The target was pyruvate synthase, or a domain of it, with the sequence: MASLQEIRWHGRGGQGAWTASELLAKAAIQEGKYIQSFPEFGPERMGAPMRAFTRISDEPINLHCSIYTPDIVGVLDPTLLKTVSVADGLAEDGILVINTRETPVKLRKQINLDGRKLWTVPATDIAAKILGRPITSTAMLGAVARASGIIDLKSLEKAVRKRFSVKLAEKNIAVIREAYKEAKSE

The starting design was a 90-residue minibinder: MSEEFKRFLELMEKALVLFKISKENEDDSLLDYAVYYIWLFLKYLERNGISFEDASEKVVKDLSKKFGGEYEEAIDEFMEFLEELARNMQ

Folding the sequences together gives this model.
């Protein structure tokens, strides 16, 4: 069993890709893990494609570079699929989780994944319905938890309760649980 | 202190305000903007071989001077956040 798990998040600045990364890392701390969470922006302004990285390990982490060979990739903005090679370096048995209304079957026809796992979740719809805002970071976390098992829902819920007021935490927990249920694989 | 470094101190002033407001309003989009300014600063330090320890000392001094004691707690929280990001990116 690999001690180190590497997650790469793709989004645009302001969409919460780093927030998704940071919440996952905080949840992993609840499980006694060592973590890293950090962003990477391009030379353009906010709103351009950006990445965030999460490392989770049973051992102290001495890596200090971007994640080039992720085990899991989360895509918060499906418009990036046209312009960014989001699956670059994804492990042979790796998992791609994408925010979209499309089914995995239809989406795989558009992306060459070579048999790697594909999950979809309508994270924007879930967030809009429950939060009243299209902020998808917690929905994406619910889907990643379902697809990969990298983190327990209880750990995510604890991290959310530490992050938000009681009412907003309850809504975000509902988002996580709904996304966990609605995430689809092939 | 170079003119370019002074400009990055101004970005850290903006980042502090965005950080504080994002926590008060529970608005993660504002936090993303704060994180973007911090990332620019940390990349500037890396590119120019500037010690994070030396730079962070100057950041604390600048923020304390501009915002005063009413922001003391916010500055402490912000500097912890900045240090954590720097460690993860180093």
């Amino acid at each position: 069993m690999a001690s180190l798990q590497e997650i790469r998040w793709h989004g645009r600045g302001g969409q919460g890709a780093w927030t998704a990364s940071e919440l996952l890392a905080k949840a992993a701390i609840q499980e006694g893990k060592y973590i890293q969470s950090f962003p990477e922006f391009g030379p353009e302004r906010m709103g351009a494609p950006m990445r965030a990285f999460t490392r989770i390990s049973d051992e102290p982490i001495n890596l200090h570079c971007s994640i080039y060979t992720p085990d899991i990739v989360g895509v918060l903005d499906p418009t990036l699929l046209k312009t960014v090679s989001v699956a670059d370096g994804l492990a042979e048995d790796g998992i791609l989780v994408i925010n979209t209304r499309e089914t995995p079957v239809k989406l795989r026809k558009q992306i060459n994944l070579d048999g790697r796992k594909l999950w979809t979740v309508p994270a924007t719809d879930i967030a809009a319905k429950i939060l009243g805002r299209p902020i998808t970071s917690t929905a994406m976390l619910g889907a990643v938890a379902r697809a990969s098992g990298i983190i327990d829902l209880k750990s995510l819920e604890k991290a959310v309760r530490k992050r938000f007021s009681v009412k907003l935490a309850e809504k975000n927990i509902a988002v996580i649980r709904e996304a966990y249920k609605e995430a689809k694989s092939e | 202190m170079s003119e370019e470094f002074k400009r990055f101190l101004e970005l850290m002033e903006k980042a502090l305000v965005l950080f504080k407001i994002s926590k008060e309003n529970e608005d993660d989009s504002l936090l993303d903007y704060a994180v973007y300014y911090i990332w620019l600063f940390l990349k500037y330090l890396e590119r120019n071989g500037i010690s994070f320890e030396d730079a962070s000392e100057k950041v604390v001094k600048d923020l304390s001077k501009k915002f005063g004691g009413e922001y003391e707690e916010a500055i402490d929280e912000f500097m912890e956040f900045l240090e954590e990001l720097a460690r993860n990116m180093q």

The site on the target included a glycine-rich loop (Gly14 to Gly16) leading into a helix bearing Trp18 and Thr19, and a strand and loop running from Ser37 to Met46. Arg133, Ile135 and the region from Arg163 to Leu168 also lined it. All structures and effects on binding were computed, not measured. Each mutant was made from, and compared with, the best design so far, called the template.

The first mutant, Asp28Thr, altered a binder loop. The starting design could not be placed reliably on the target, so the aspartate had no assignable partners. The mutant scored level with the template and was set aside. Its placement was also uncertain, which left no structural basis for interpreting the change.

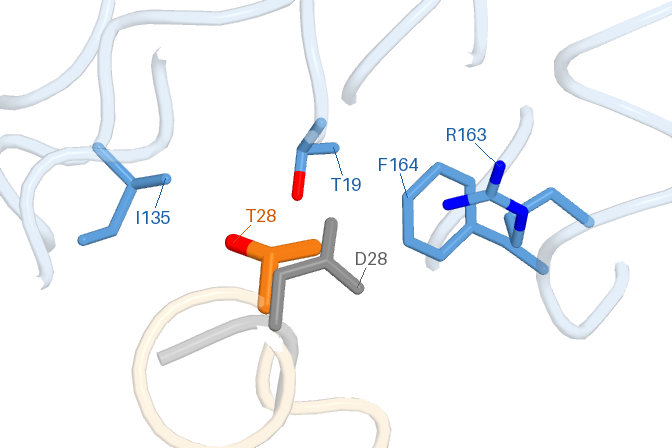
Asp28Thr near target Thr19, Ile135, Arg163 and Phe164, with the old side chain in gray, the new one in orange and target residues in blue. Here and below, any dashes link polar atoms that lie close in one sampled model; some don't hold up in repeat predictions, and the text doesn't count them.

Tyr36Met replaced an aromatic residue in binder helix 2 whose contacts were likewise undefined. The modelled interface improved, and this mutant became the template. The binder now adopted a credible position, with Met36 resting against target Phe41. A flexible, nonpolar side chain may have fitted beside that ring more easily than the bulkier tyrosine.

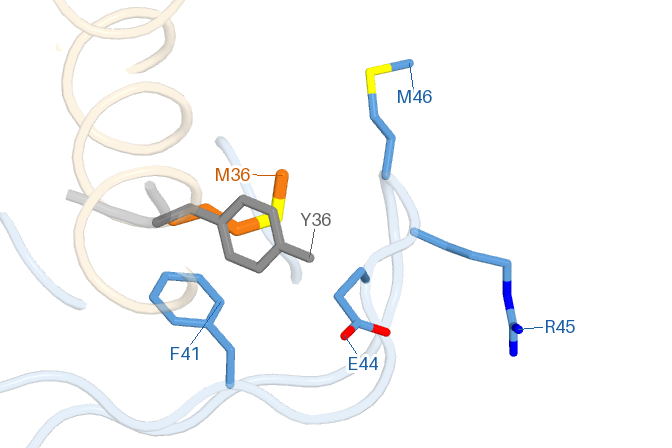
Tyr36Met with target Phe41, Glu44, Arg45 and Met46.

In helix 4, Glu84Tyr removed a glutamate that formed a salt bridge with target Lys26 but lay near the like charge of target Glu22. The predicted effect was neutral, and the glutamate was retained. The tyrosine lay against Glu22 and hydrogen-bonded to it, so relief of repulsion may have offset the loss of the salt bridge.

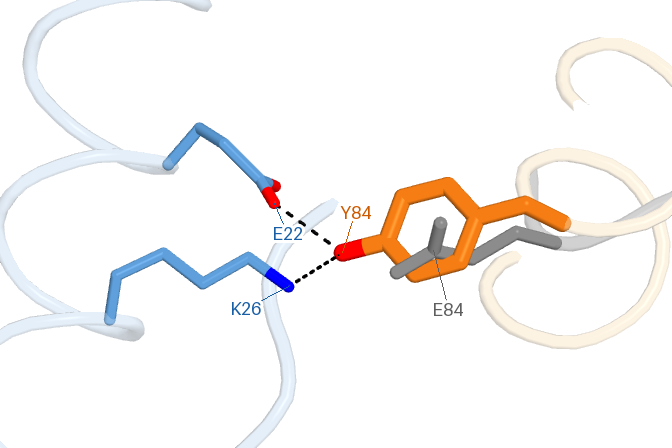
Glu84Tyr beside target Glu22 and Lys26.

Leu40His changed a helix 2 residue that leaned on target Glu44. This mutant scored above the template and replaced it. The histidine kept that contact, reached target Phe41 and formed a hydrogen bond with the backbone of target Gly42, while binder Met36 gained contact with target Arg45. The benefit plausibly came from pairing with a backbone polar group, which a leucine side chain cannot do.

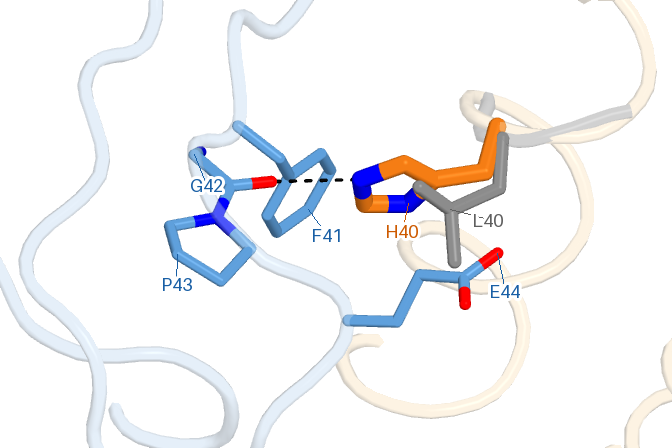
Leu40His along the target loop from Phe41 to Glu44.

Asp28Glu/Tyr33Asn combined changes in the loop and helix 2. Asp28 had touched target Thr19 and Phe164 and formed a salt bridge with Arg163, while Tyr33 had covered target Gly13, Gly14 and Met46 and hydrogen-bonded to the Gly13 backbone. The pair was predicted to improve binding, and both changes were carried forward. The longer Glu28 additionally reached target Ile135 and exchanged the salt bridge for a hydrogen bond to target Ser137, whereas Asn33 kept only the Met46 contact. Neither change was tested alone, so the gain could not be assigned to either.

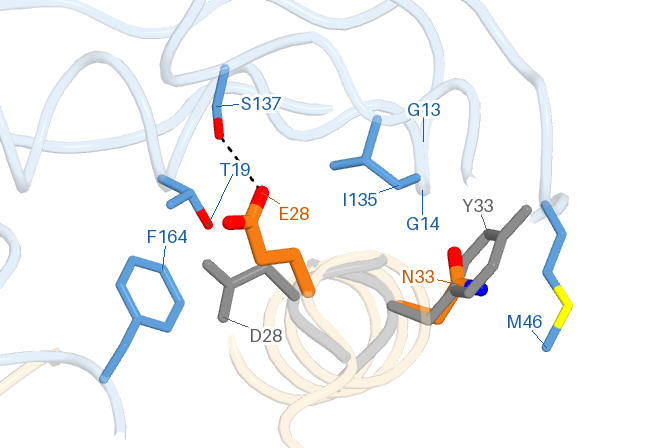
Asp28Glu/Tyr33Asn among target Gly13, Gly14, Thr19, Met46, Ile135, Ser137 and Phe164.

Ser29Gly removed a helix 2 side chain from a residue that sat against target Gly14 and hydrogen-bonded to its backbone. The mutant scored about the same as the template, and serine stayed. Glycine only grazed target Gly14 and Ile135, but hydrogen bonds appeared from the binder's Asn25 backbone to target Arg133 and from binder Asp32 to the target's Ala17 backbone, perhaps compensating.

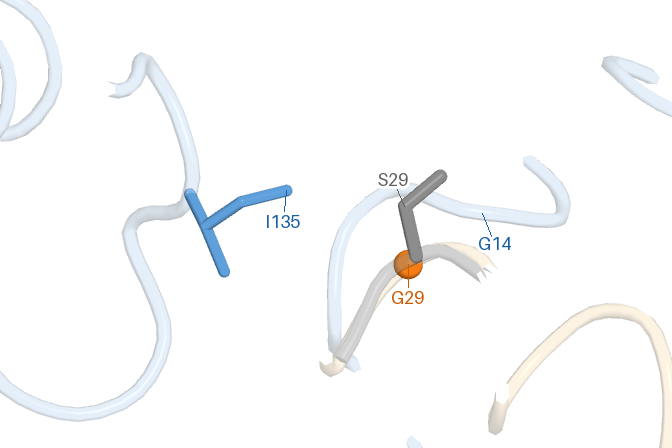
Ser29Gly near target Gly14 and Ile135.

Asp27Lys/Phe81Tyr altered a loop aspartate that just brushed target Arg133 and a helix 4 phenylalanine that lay against target Trp18. The modelled interface deteriorated, and neither change was kept. Lys27 brought a positive charge close to Arg133, Tyr81 hydrogen-bonded to target Trp18 and Glu22, and binder Ser29 lost its hydrogen bond to target Gly14. Charge repulsion or the cost of burying a hydroxyl could have been responsible, but the two could not be separated.

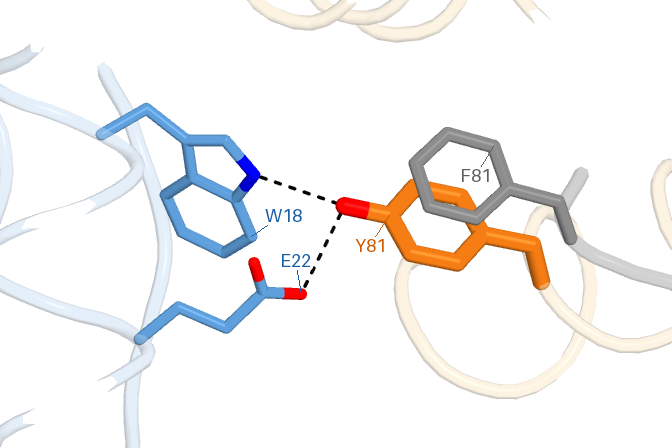
Phe81Tyr with target Trp18 and Glu22.

Trp39Thr shortened a helix 2 side chain that spanned target Pro39, Glu40 and Phe41 and hydrogen-bonded to the Pro39 backbone. The predicted effect was strongly negative, and the mutant was discarded. Threonine still touched Pro39 and Phe41 but lost Glu40 and the hydrogen bond, suggesting that it was too small to cover this stretch of the target.

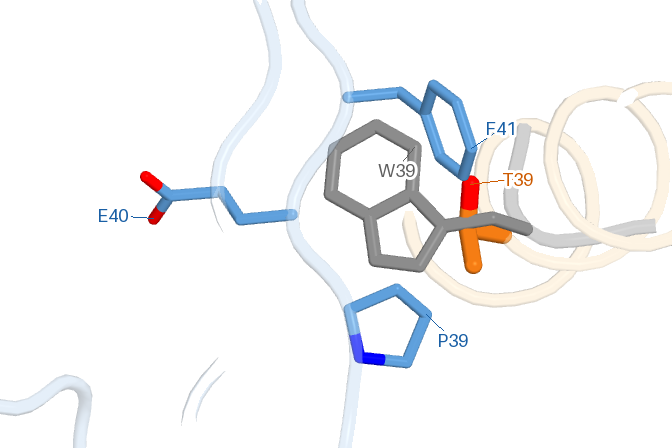
Trp39Thr against target Pro39, Glu40 and Phe41.

Glu28Trp placed a large ring in the binder loop, where glutamate contacted target Thr19, Ile135 and Phe164 and hydrogen-bonded to Ser137. It was expected neither to help nor to hurt, and was not adopted. Tryptophan preserved these interactions and extended to target Leu131 and Leu168, while binder Ser29 and Asp32 lost their packing against target Gly14. The position evidently had room for bulk, but the added contact brought no net advantage.

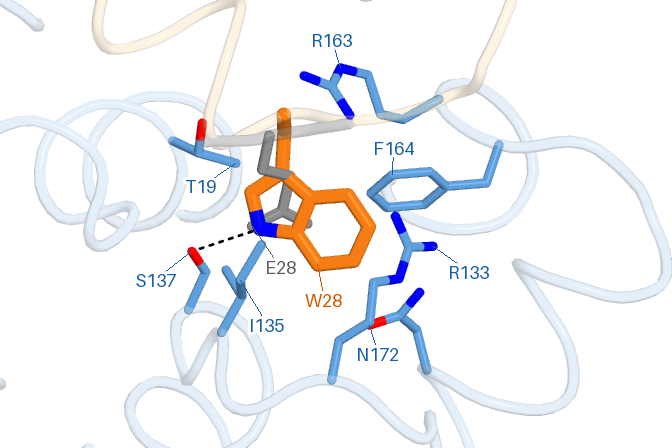
Glu28Trp among target Thr19, Arg133, Ile135, Ser137, Arg163, Phe164 and Asn172.

In the same loop, Glu26Asn replaced a residue that hydrogen-bonded to both the backbone and side chain of target Ser165 and rested on Ser165 and Leu168. The mutant scored below the template and was dropped. Only the Leu168 contact survived, probably because the shorter, neutral amide could not reproduce the carboxylate's hold on the serine.

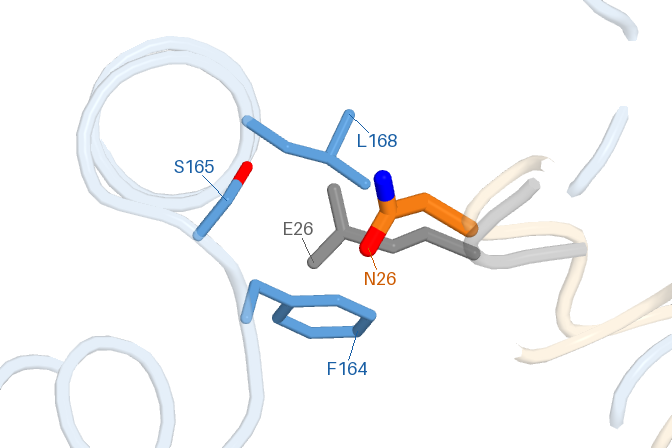
Glu26Asn beside target Phe164, Ser165 and Leu168.

Trp39Tyr put a different ring in place of the indole that lay across target Pro39, Glu40 and Phe41 and bonded to the Pro39 backbone. Predicted binding was essentially unchanged, and tryptophan remained. Tyrosine covered the same residues without the hydrogen bond, and binder Val35 and Met89 gained contact with target Pro39. Broad aromatic packing therefore seemed to matter more here than that bond.

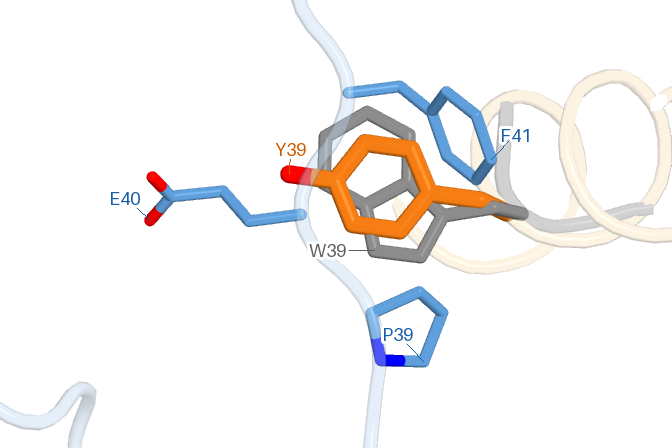
Trp39Tyr with target Pro39, Glu40 and Phe41.

Glu26Tyr exchanged the glutamate that was hydrogen-bonded to target Ser165, and touched Leu168, for an aromatic residue. The change was predicted to impair binding and was not retained. Tyrosine lay against target Phe164, Ser165 and Leu168 but made no hydrogen bond to the serine. Together with the asparagine mutant, this suggested that the polar interaction was what counted, and that wider packing could not replace it.

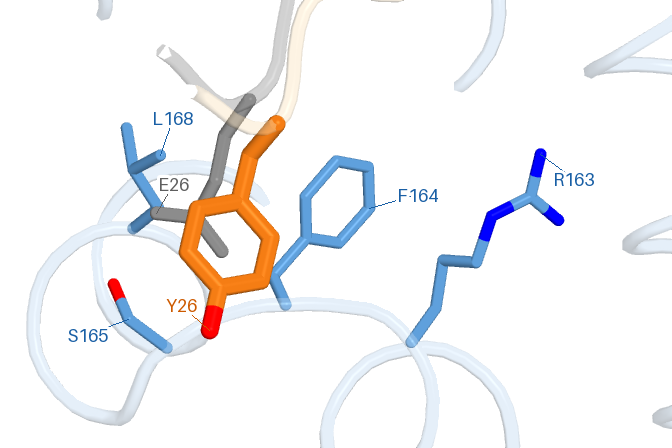
Glu26Tyr near target Arg163, Phe164, Ser165 and Leu168.

Trp39Lys introduced a flexible, charged side chain where the indole covered target Pro39 to Phe41. This mutant scored far below the template and was rejected. The binder could no longer be positioned with confidence, so no new contacts could be read. Loss of the flat ring, perhaps compounded by a charge against largely nonpolar groups, was a plausible cause.

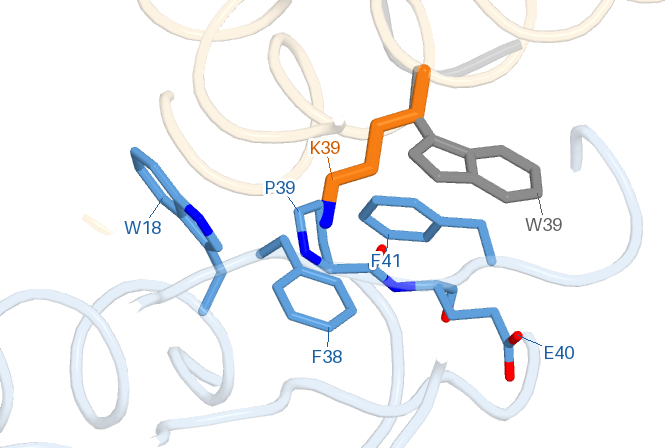
Trp39Lys, laid onto the template's pose, with target Trp18 and Phe38 to Phe41.

His40Ile substituted a branched hydrocarbon for the histidine that bonded to the target's Gly42 backbone and touched Glu44. The modelled interface deteriorated sharply, so histidine was kept. Isoleucine still met Glu44 but could not make the hydrogen bond, and that target glutamate lost both its salt bridge with binder Arg7 and its contact with binder Met36. As with the original leucine, an aliphatic residue appeared less able to secure this target loop.

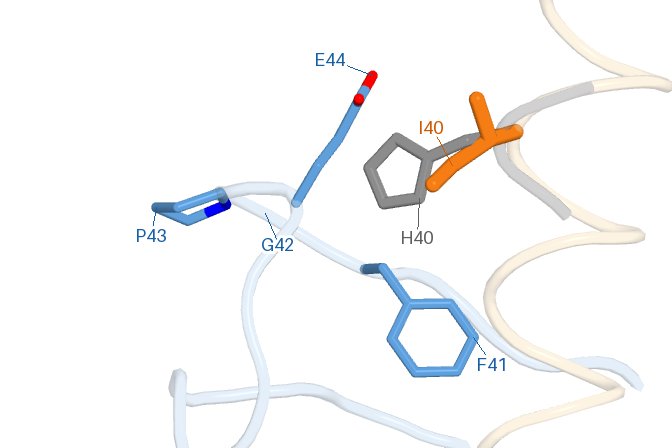
His40Ile with target Phe41, Gly42, Pro43 and Glu44.

Asp32Glu lengthened a helix 2 residue that sat against target Gly14 and Gly16 and hydrogen-bonded to the Gly16 backbone. The predicted effect was positive, and the mutant became the template. Glutamate bonded to the backbone of target Gly16, Ala17 and Trp18 and added packing against Trp18 and Met50. The extra methylene probably carried the carboxylate to the start of the target helix, where free backbone NH groups suit a negative charge. Nearby, binder Glu28 traded target Ile135 and Ser137 for a hydrogen bond to Thr19 and a salt bridge with Arg163.

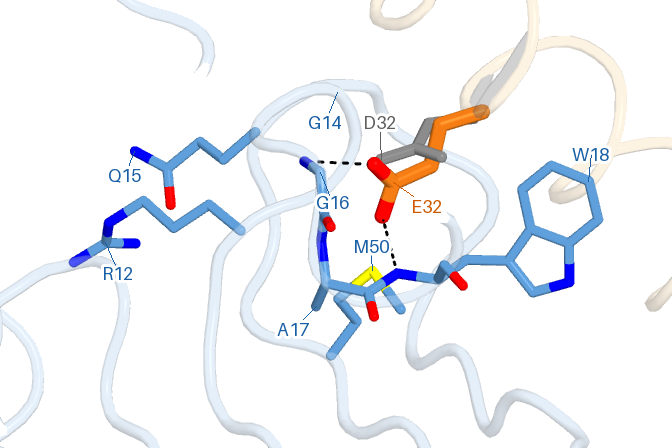
Asp32Glu among target Arg12, Gly14 to Trp18, and Met50.

Trp39Val put a small nonpolar residue in place of the tryptophan, which still spanned target Pro39 to Phe41 and bonded to the Pro39 backbone. The change was expected to hurt, and the template stood. Valine reached only Phe41, implying that hydrophobicity without the breadth of a ring was insufficient.

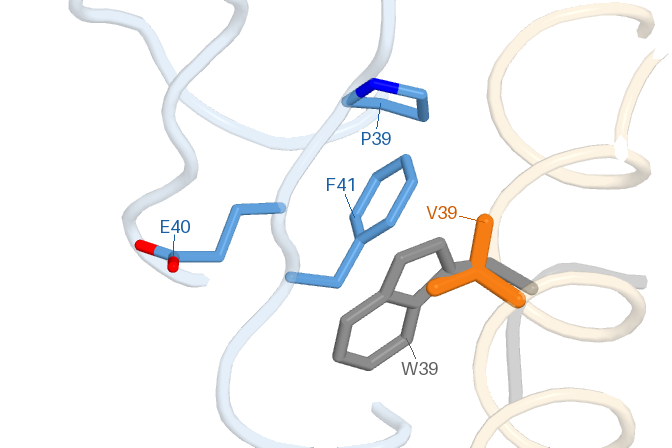
Trp39Val beside target Pro39, Glu40 and Phe41.

The best design overall, Asp28Glu/Asp32Glu/Tyr33Asn/Tyr36Met/Leu40His, scored far above the starting design and had a confidently predicted interface. Its sequence was: MSEEFKRFLELMEKALVLFKISKENEDESLLENAVMYIWHFLKYLERNGISFEDASEKVVKDLSKKFGGEYEEAIDEFMEFLEELARNMQ

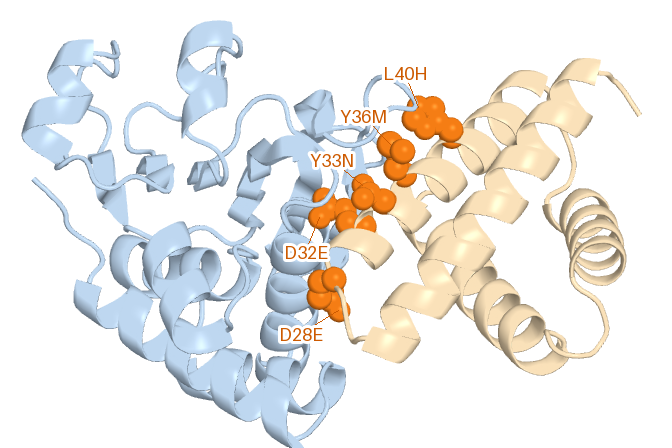
The final complex, with the target in pale blue, the binder in pale orange and side chains that differ from the start as orange spheres.

Taken together, the predictions favored an interface carried by binder helix 2 and the loop before it. On the helix, they favored glutamate at 32 to reach the target backbone from Gly16 to Trp18, methionine over tyrosine at 36 beside target Phe41, a large aromatic residue at 39 across target Pro39 to Phe41, and histidine at 40 to bond with the target's Gly42 backbone. In the loop, they favored glutamate at 26 for target Ser165. Binder Leu31, Val35, Phe81 and Leu85 gave target Trp18 a nonpolar surround, although none was tested alone.

Binder positions 28, 29 and 84 tolerated the alternatives tried, and Glu28 with Asn33 was supported only as a pair. The predictions argued against small or charged residues at 39, aliphatic residues at 40, replacements at 26 that gave up the hydrogen bonds to the target serine, and the combination of Lys27 with Tyr81. In general, they rewarded polar side chains able to reach the target's backbone and aromatic cover over its Pro39 to Phe41 segment, whereas extra bulk in the binder loop brought no gain.